Interviewer: The target is a bacterial archease, and the binder is an antibody Fv.

Target sequence: MTAGFEILDHTADIGVRAWGRTPEEMFEHAVRALFHLMYDPATIAPRLAREVEVHAEGYEYLLVDLFNEILYLFDAEKLAFGDVTILELSPERARIRLVGEPFDPSRHEGRIYVKAATLHQLKVEKRDGLWMGEVYLDI

Starting design: VH: QVQLVQSGAEVKKPGASVKVSCKAFGYTFTLDVMHWVRQAPGQGLEWVGWIYPRNGRTKYAQKFQGRVTMTRDTSISTAYMELSRLRSDDTAVYYCARGDFYDDNSRLDVWGQGTMVTVSS VL: DIQMTQSPSSVSASVGDRVTIACRASQDIDKSLNWYQQRPGKAPQLLIYAADKLESGVPSRFSGSGSGTDFTLTINSLQPEDFATYYCQQDYTDPTTFGGGTKLEIK

Co-folded model of the target and the binder:
């Protein structure tokens, strides 16, 4: 199975599930899933870049912390992203590069407002050579 | 040292196509946008479009939409611009230029040497 | 599309002079304005980015100023190598657009 993601839609909860052959692939697809929830990434032009670095104990907390940094950039700085590169990833550290532009409601379609990524049912696991992560979101 | 090296000059007849190459050296080709800008003899600079080599996404100036195709080969760090149905007013020097990101801005910080394309009968 | 208007279209000056070149955007572009120098027969070279920041290796006699719609490139104590054509460019939104250029000639 190649890398990918899907949206988790439960009664009161929205989340993402992502997978890949490496933790880097899984993280990349998890972040892409978050973009798709917030807006249409294909409409976000590559006009600027931001690096984000987080430190935590384990992939689960790293993923939540990355999500919350991306949400902060959208909410506080009005930045939307169409692309992501995983620059460094270990169980204690993640560094990513986000490429996008200022969000403009006249040119971009907002989708779901995401308030935060949560620890609710947070999971990162490796099974049969496949990495899988699940993150639920507060909307 | 960051450098962009373009293919050699071309002479074409009206109605033909031309494909110009731009090979990148000294940086990670997939991390920055590549722009194409042309300059007719004695004229100013005119933006043709950009390609984002990481995923191949493109944007073209409206006047070239339907006649220009930008592609890349990431295995050899090379961008391409193909312009079809050439007319005499397409005679120009065609430049590739790296769109380098810095904070909230983009700039064309490295330019290729230019490729002269002459269209005449 | 954002139109960029440069003035003057040409200027004659002597070595040692101070020269200013104006660029006006058709709408507010904040500080998303770059300046390029093009010597005859050469590719353009970046001089100034983000309206007022000097590119590495560019002499300090070059400076940029402005925000919003009105921008200026200033060359203090003109040198022989400064005789060239200068272009402004907005990178605020697609399509990126250039001014018509200002040719700086020796008097």
């Amino acid at each position: 199975m190649t890398a990918g993601f899907e949206i988790l839609d439960h009664t009161a909860d929205i989340g993402v599930r992502a997978w890949g052959r490496t933790p880097e692939e899984m993280f990349e697809h998890a972040v892409r899933a978050l973009f798709h929830l917030m807006y249409d990434p294909a409409t976000i032009a590559p006009r600027l870049a931001r690096e984000v670095e987080v430190h935590a104990e384990g992939y689960e907390y790293l993923l939540v912390d990355l999500f919350n940094e991306i949400l902060y950039l959208f909410d506080a700085e009005k930045l939307a992203f169409g692309d992501v590169t995983i620059l460094e990833l270990s169980p204690e550290r993640a560094r990513i590069r986000l490429v996008g532009e200022p969000f403009d409601p006249s040119r971009h379609e907002g989708r779901i407002y995401v308030k935060a990524a949560t620890l609710h049912q947070l999971k990162v696991e490796k099974r049969d050579g496949l990495w899988m992560g699940e993150v639920y979101l507060d909307i | 040292q960051v450098q962009l090296v373009q293919s050699g000059a071309e002479v074409k007849k009206p109605g033909a196509s031309v494909k110009v190459s731009c090979k990148a050296f000294g940086y990670t080709f997939t991390l920055d946008v590549m722009h194409w800008v042309r300059q007719a003899p004695g004229q100013g600079l005119e933006w043709v479009g950009w390609i984002y080599p990481r995923n191949g996404r493109t944007k073209y100036a409206q006047k070239f939409q339907g006649r220009v195709t930008m592609t890349r080969d990431t295995s050899i760090s090379t961008a391409y611009m193909e312009l079809s149905r050439l007319r005499s007013d397409d005679t120009a020097v065609y430049y590739c230029a790296r769109g380098d990101f810095y904070d909230d801005n983009s700039r064309l910080d490295v330019w290729g040497q230019g490729t002269m394309v002459t269209v005449s009968s | 599309d954002i139109q960029m208007t440069q003035s003057p279209s040409s200027v004659s000056a002597s070595v040692g002079d101070r020269v200013t070149i104006a660029c006006r955007a058709s709408q507010d572009i904040d500080k998303s304005l770059n300046w390029y120098q093009q010597r005859p027969g050469k590719a353009p070279q970046l001089l100034i980015y983000a309206a007022d920041k000097l590119e590495s290796g560019v002499p300090s006699r070059f400076s940029g100023s402005g925000s919003g719609t009105d921008f200026t490139l200033t060359i203090n104590s003109l040198q022989p190598e400064d005789f060239a054509t200068y272009y402004c460019q907005q990178d605020y939104t697609d399509p990126t657009t250039f001014g018509g250029g200002t040719k700086l000639e020796i008097k």

Where does the antibody sit?

Designer: On the target stretch from Pro41 to Arg50, the strands carrying Asp83, Thr85 and Arg97, and a helix bearing Glu28. HC and LC mark the antibody's heavy and light chains, each numbered sequentially. Every structure and outcome here is a computed view of the interface, and none is a laboratory measurement.

Interviewer: The starting design is our template, meaning the best so far. What about LC Asp94 to Gly?

Designer: The aspartate forms a salt bridge with target Arg47. The mutant is inferior by the score. Glycine hardly reaches that arginine, and the backbone of LC Asp91 loses its hydrogen bond to it. Lost charge or a looser loop could be responsible.

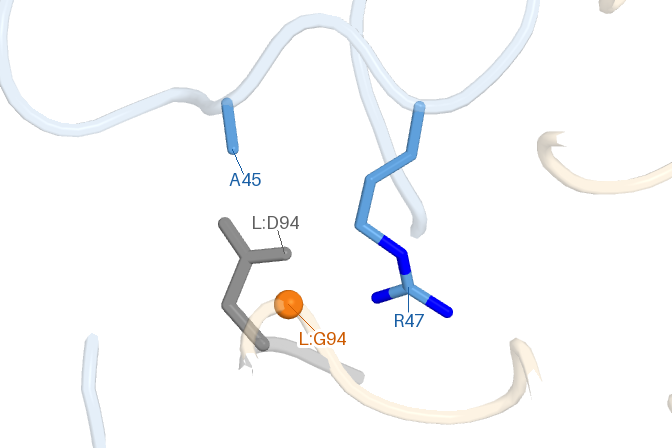
LC Asp94 to Gly, with the old residue in gray, the new in orange, and target Ala45 and Arg47 in blue. In every panel, a dashed line is a polar contact in that particular model; a bond that most other predictions lack is treated as absent in the text.

Interviewer: And HC Tyr52 to Arg with HC Arg54 to Asn?

Designer: Tyr52 rests against target Pro46 and Asp83, hydrogen bonding to the latter. Arg54 forms salt bridges with target Glu28 and Asp83, and hydrogen bonds to target Thr85 and the Val84 backbone. By the score, this mutant is far inferior. It cannot be placed reliably on the target, so no contacts tell us which mutation is responsible.

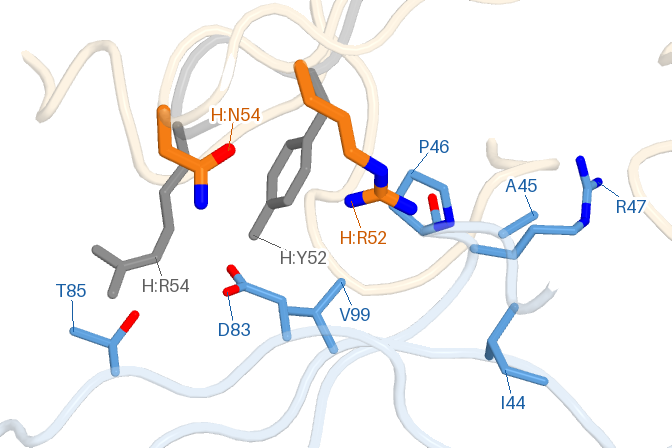
HC Tyr52 to Arg and Arg54 to Asn, laid onto the template's pose near target Pro46, Asp83 and Thr85.

Interviewer: How about HC Asp32 to Glu with HC Arg57 to Lys?

Designer: Asp32 pairs with target Arg97, and Arg57 hydrogen bonds to the backbone of target Ala42 and Ile44. The score is about level, so the template stays. Both replacements keep their charge and those interactions, which probably explains the tolerance.

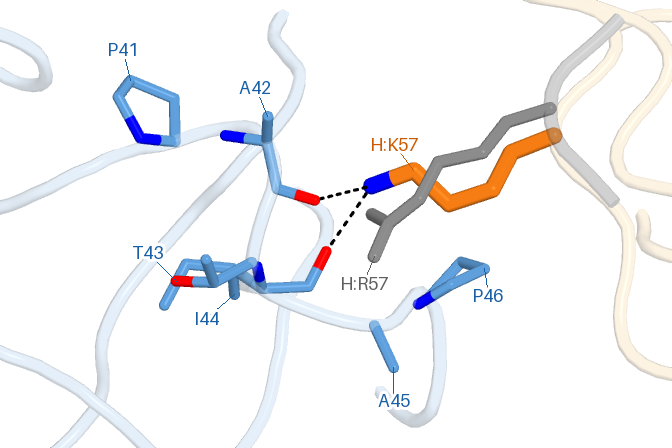
HC Arg57 to Lys beside target Ala42, Thr43 and Ile44.

Interviewer: What does HC Leu31 to Gln do?

Designer: Leucine lies against target Arg97 and hydrogen bonds to it through its own backbone. The mutant is superior by the score and becomes the template. Glutamine keeps only the backbone bond. A polar side chain may be comfortable here, but the contacts do not explain the gain.

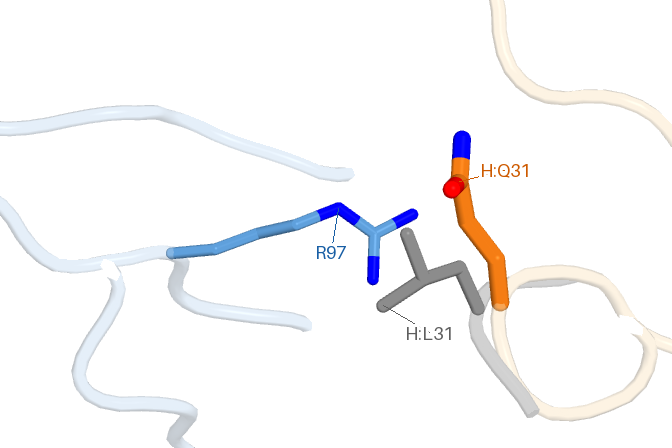
HC Leu31 to Gln beside target Arg97.

Interviewer: What about HC Phe101 to Glu with LC Asp91 to Tyr?

Designer: Phe101 lies across target Pro46, Arg47, Leu48, Ala49 and Val99, while the Asp91 backbone bonds to target Arg47. This pair is far inferior by the score. Tyr91 keeps the backbone bond, but Glu101 only grazes target Leu48 and Ala49. A charge probably suits this largely nonpolar patch poorly, though the LC mutation may contribute.

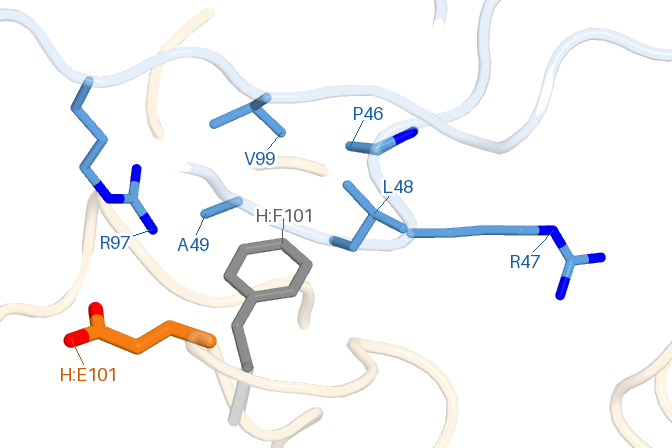
HC Phe101 to Glu near target Pro46, Leu48, Ala49 and Val99.

Interviewer: And HC Gln31 to Phe with LC Ser32 to Tyr?

Designer: Gln31 has its backbone bond to target Arg97, and Ser32 has no lasting contact. The score rates this mutant superior, and both mutations enter the template. Phe31 keeps the bond and settles against target Leu87 and Arg97. Tyr32 makes no stable contact, and LC Tyr92 loses a backbone bond to target Arg47. The added packing may help, but neither mutation can be credited alone.

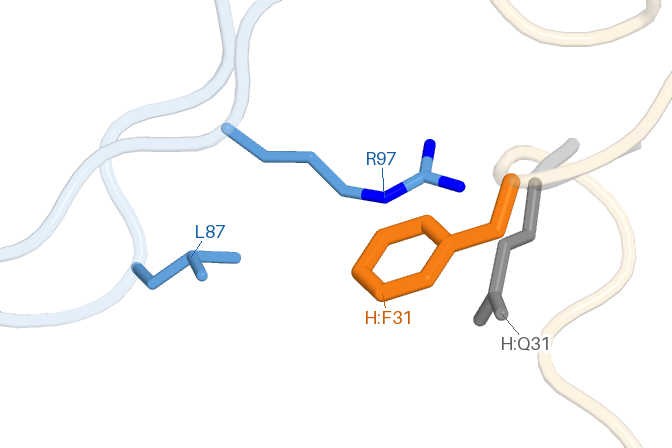
HC Gln31 to Phe beside target Leu87 and Arg97.

Interviewer: How does HC Tyr52 to Asn with LC Asp94 to Gln fare?

Designer: Tyr52 contacts target Pro46 and Asp83, and Asp94 pairs with target Arg47. The mutant is far inferior by the score, and its position on the target is uncertain. Both mutants lacking Tyr52 behave this way, suggesting that its ring and hydroxyl matter, although each carries another mutation.

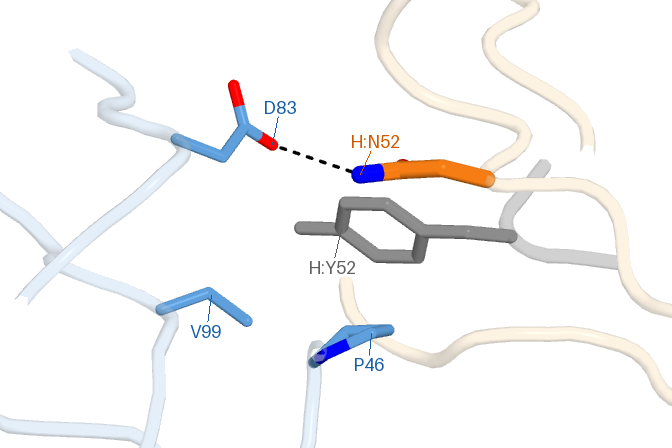
HC Tyr52 to Asn near target Pro46, Asp83 and Val99.

Interviewer: What about HC Asp100 to Asn?

Designer: The aspartate has no persistent contact with the target. The score is essentially unchanged, and the template stays. Asparagine makes none either, so this charge seems dispensable.

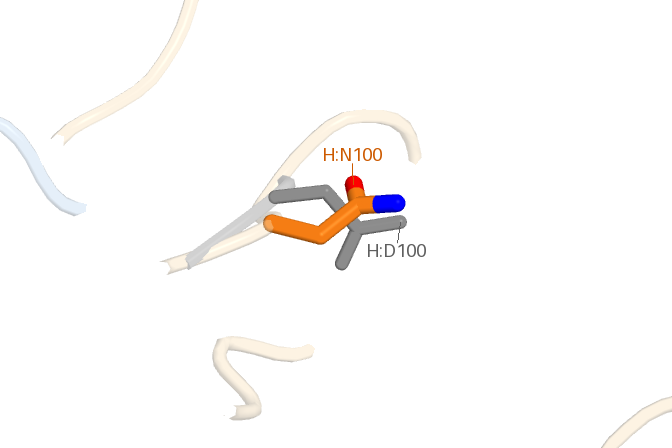
HC Asp100 to Asn, with no target residue close enough to show.

Interviewer: And HC Asp104 to Glu with LC Asp91 to His?

Designer: Asp104 forms a salt bridge with target Arg50. In this template, Asp91 has both a salt bridge and a backbone bond to target Arg47. By the score, the mutant is inferior. Glu104 keeps its bridge and adds packing, while His91 keeps only the backbone bond. LC Tyr32 and Thr93 gain contacts with target Pro102 and Arg107, respectively. Losing the acid at LC 91 may outweigh these additions, but the mutations cannot be separated.

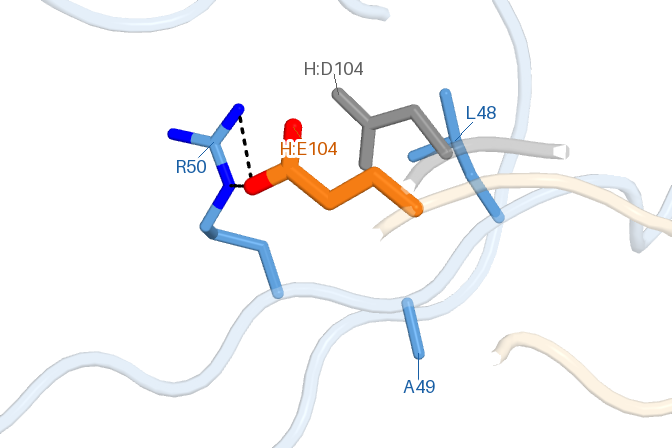
HC Asp104 to Glu beside target Leu48, Ala49 and Arg50.

Interviewer: What happens with HC Ser106 to Gln?

Designer: Serine just brushes target Arg47. The mutant scores about even with the template and is not carried forward. Glutamine hydrogen bonds to the backbone of target Pro46, but the cost of ordering a longer side chain may cancel the benefit.

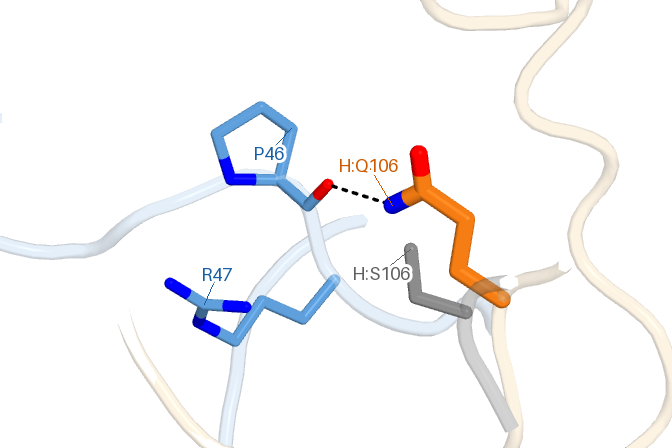
HC Ser106 to Gln beside target Pro46 and Arg47.

Interviewer: And LC Pro95 to Ala?

Designer: The proline has no consistent target contact. This mutant is superior by the score and becomes the template. Alanine has none either, but its neighbors' contacts shift. LC Tyr92 regains its backbone bond to target Arg47, while LC Asp94 gives up its salt bridge and leans on target Ala45. Removing proline's constraint may let the loop settle more favorably.

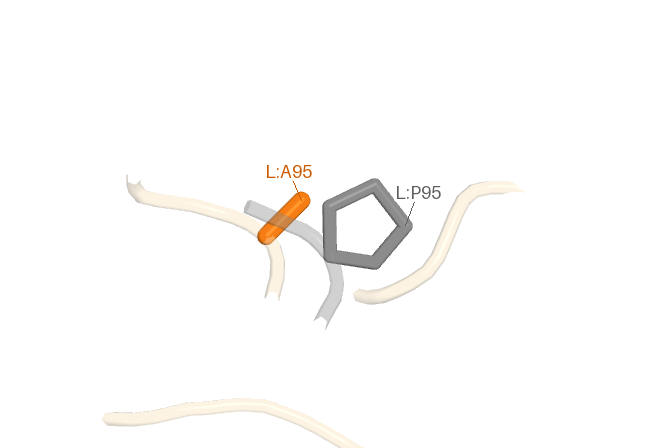
LC Pro95 to Ala, with no target residue near enough to draw.

Interviewer: How about HC Arg54 to Thr with LC Asp94 to Glu?

Designer: Arg54 has its polar network with target Glu28, Asp83, Val84 and Thr85, and Asp94 touches target Ala45. The score marks this mutant as far inferior. Thr54 scarcely reaches target Asp83. Glu94 still touches target Ala45, but LC Asp91 loses its backbone bond to target Arg47. The lost network, a disturbed LC loop, or both could be the cause.

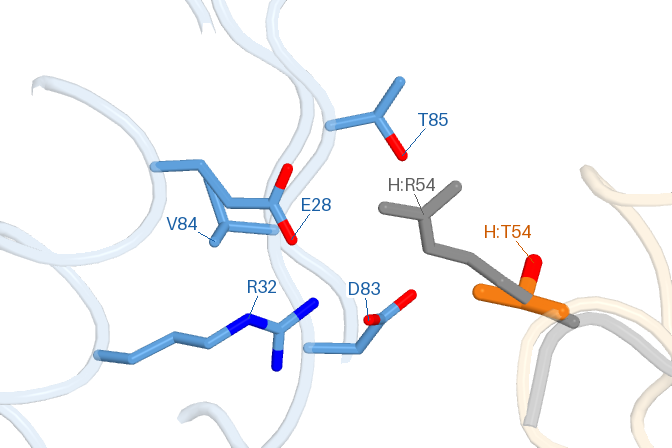
HC Arg54 to Thr near target Glu28, Asp83 and Thr85.

Interviewer: What does HC Phe101 to Val do?

Designer: The ring covers target Pro46 through Ala49, plus Val99. The mutant is inferior by the score. Valine reaches only target Leu48 and Ala49, although HC Asp103 gains a backbone bond to target Arg50. Being nonpolar is apparently not enough, and the patch seems to need a broad side chain.

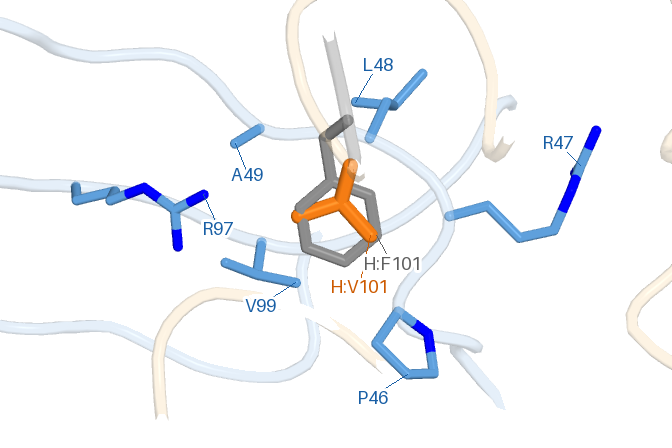
HC Phe101 to Val near target Pro46, Leu48, Ala49 and Val99.

Interviewer: And HC Arg54 to Asn alone?

Designer: Arginine bridges to target Glu28 and Asp83 and bonds to Val84 and Thr85, but sits near the positive target Arg32. The score is comparable, so the template stays. Asparagine hydrogen bonds to target Asp83 and Thr85. Those bonds, which threonine lacks, and relief from repulsion may offset the lost salt bridges. This also points toward HC Tyr52 to Arg as the trouble in the earlier pair, though the template differs.

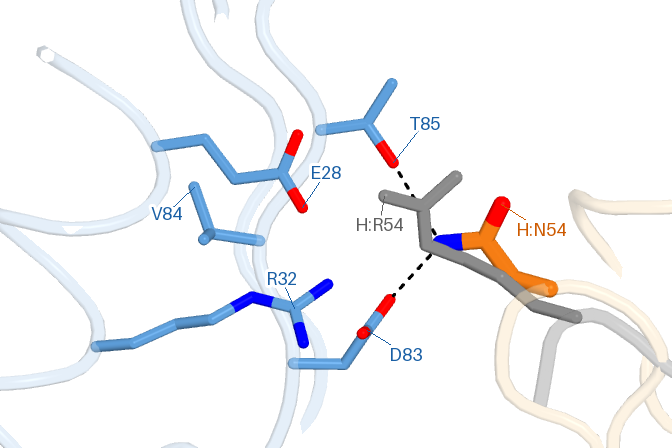
HC Arg54 to Asn near target Glu28, Arg32, Asp83 and Thr85.

Interviewer: Which design ranks highest overall?

Designer: The one carrying HC Phe31, LC Tyr32 and LC Ala95. It is far superior to the start by the score, and its interface is predicted with confidence.

Final design: VH: QVQLVQSGAEVKKPGASVKVSCKAFGYTFTFDVMHWVRQAPGQGLEWVGWIYPRNGRTKYAQKFQGRVTMTRDTSISTAYMELSRLRSDDTAVYYCARGDFYDDNSRLDVWGQGTMVTVSS VL: DIQMTQSPSSVSASVGDRVTIACRASQDIDKYLNWYQQRPGKAPQLLIYAADKLESGVPSRFSGSGSGTDFTLTINSLQPEDFATYYCQQDYTDATTFGGGTKLEIK

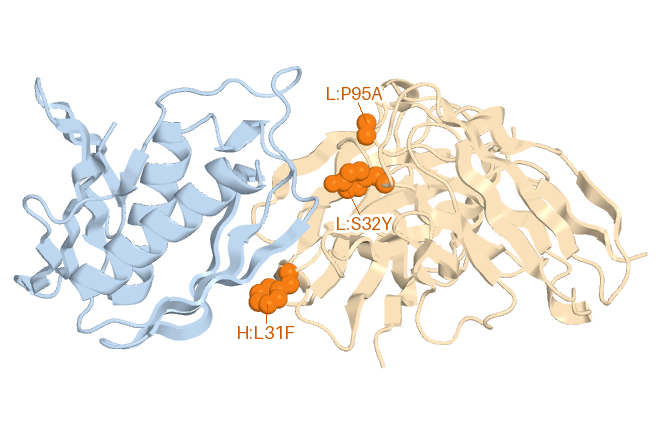
The final complex, with the target in pale blue, the binder in pale orange, and side chains that differ from the start as orange spheres.

Interviewer: So what does this target want from a binder?

Designer: The predictions favor aromatic cover around target Pro46. HC Phe101 spreads over the nonpolar patch, and HC Tyr52 combines packing with a hydrogen bond to target Asp83. HC Val33 and Trp50 also touch that proline, though no mutant tests them.

Around this core, they favor a side chain at HC 54 that bonds to target Asp83 and Thr85, either arginine or asparagine. Arginine or lysine at HC 57 serves the target backbone, an acid at HC 104 meets target Arg50, and phenylalanine fits at HC 31 against target Arg97. In the LC, they favor Ala95, with Asp91 and Asp94 retained and the loop's backbone bonding to target Arg47.

They argue against a small or charged residue at HC 101 and against glycine at LC 94. On the weaker evidence of paired mutations, they also disfavor replacing HC Tyr52 or LC Asp91, or putting threonine at HC 54.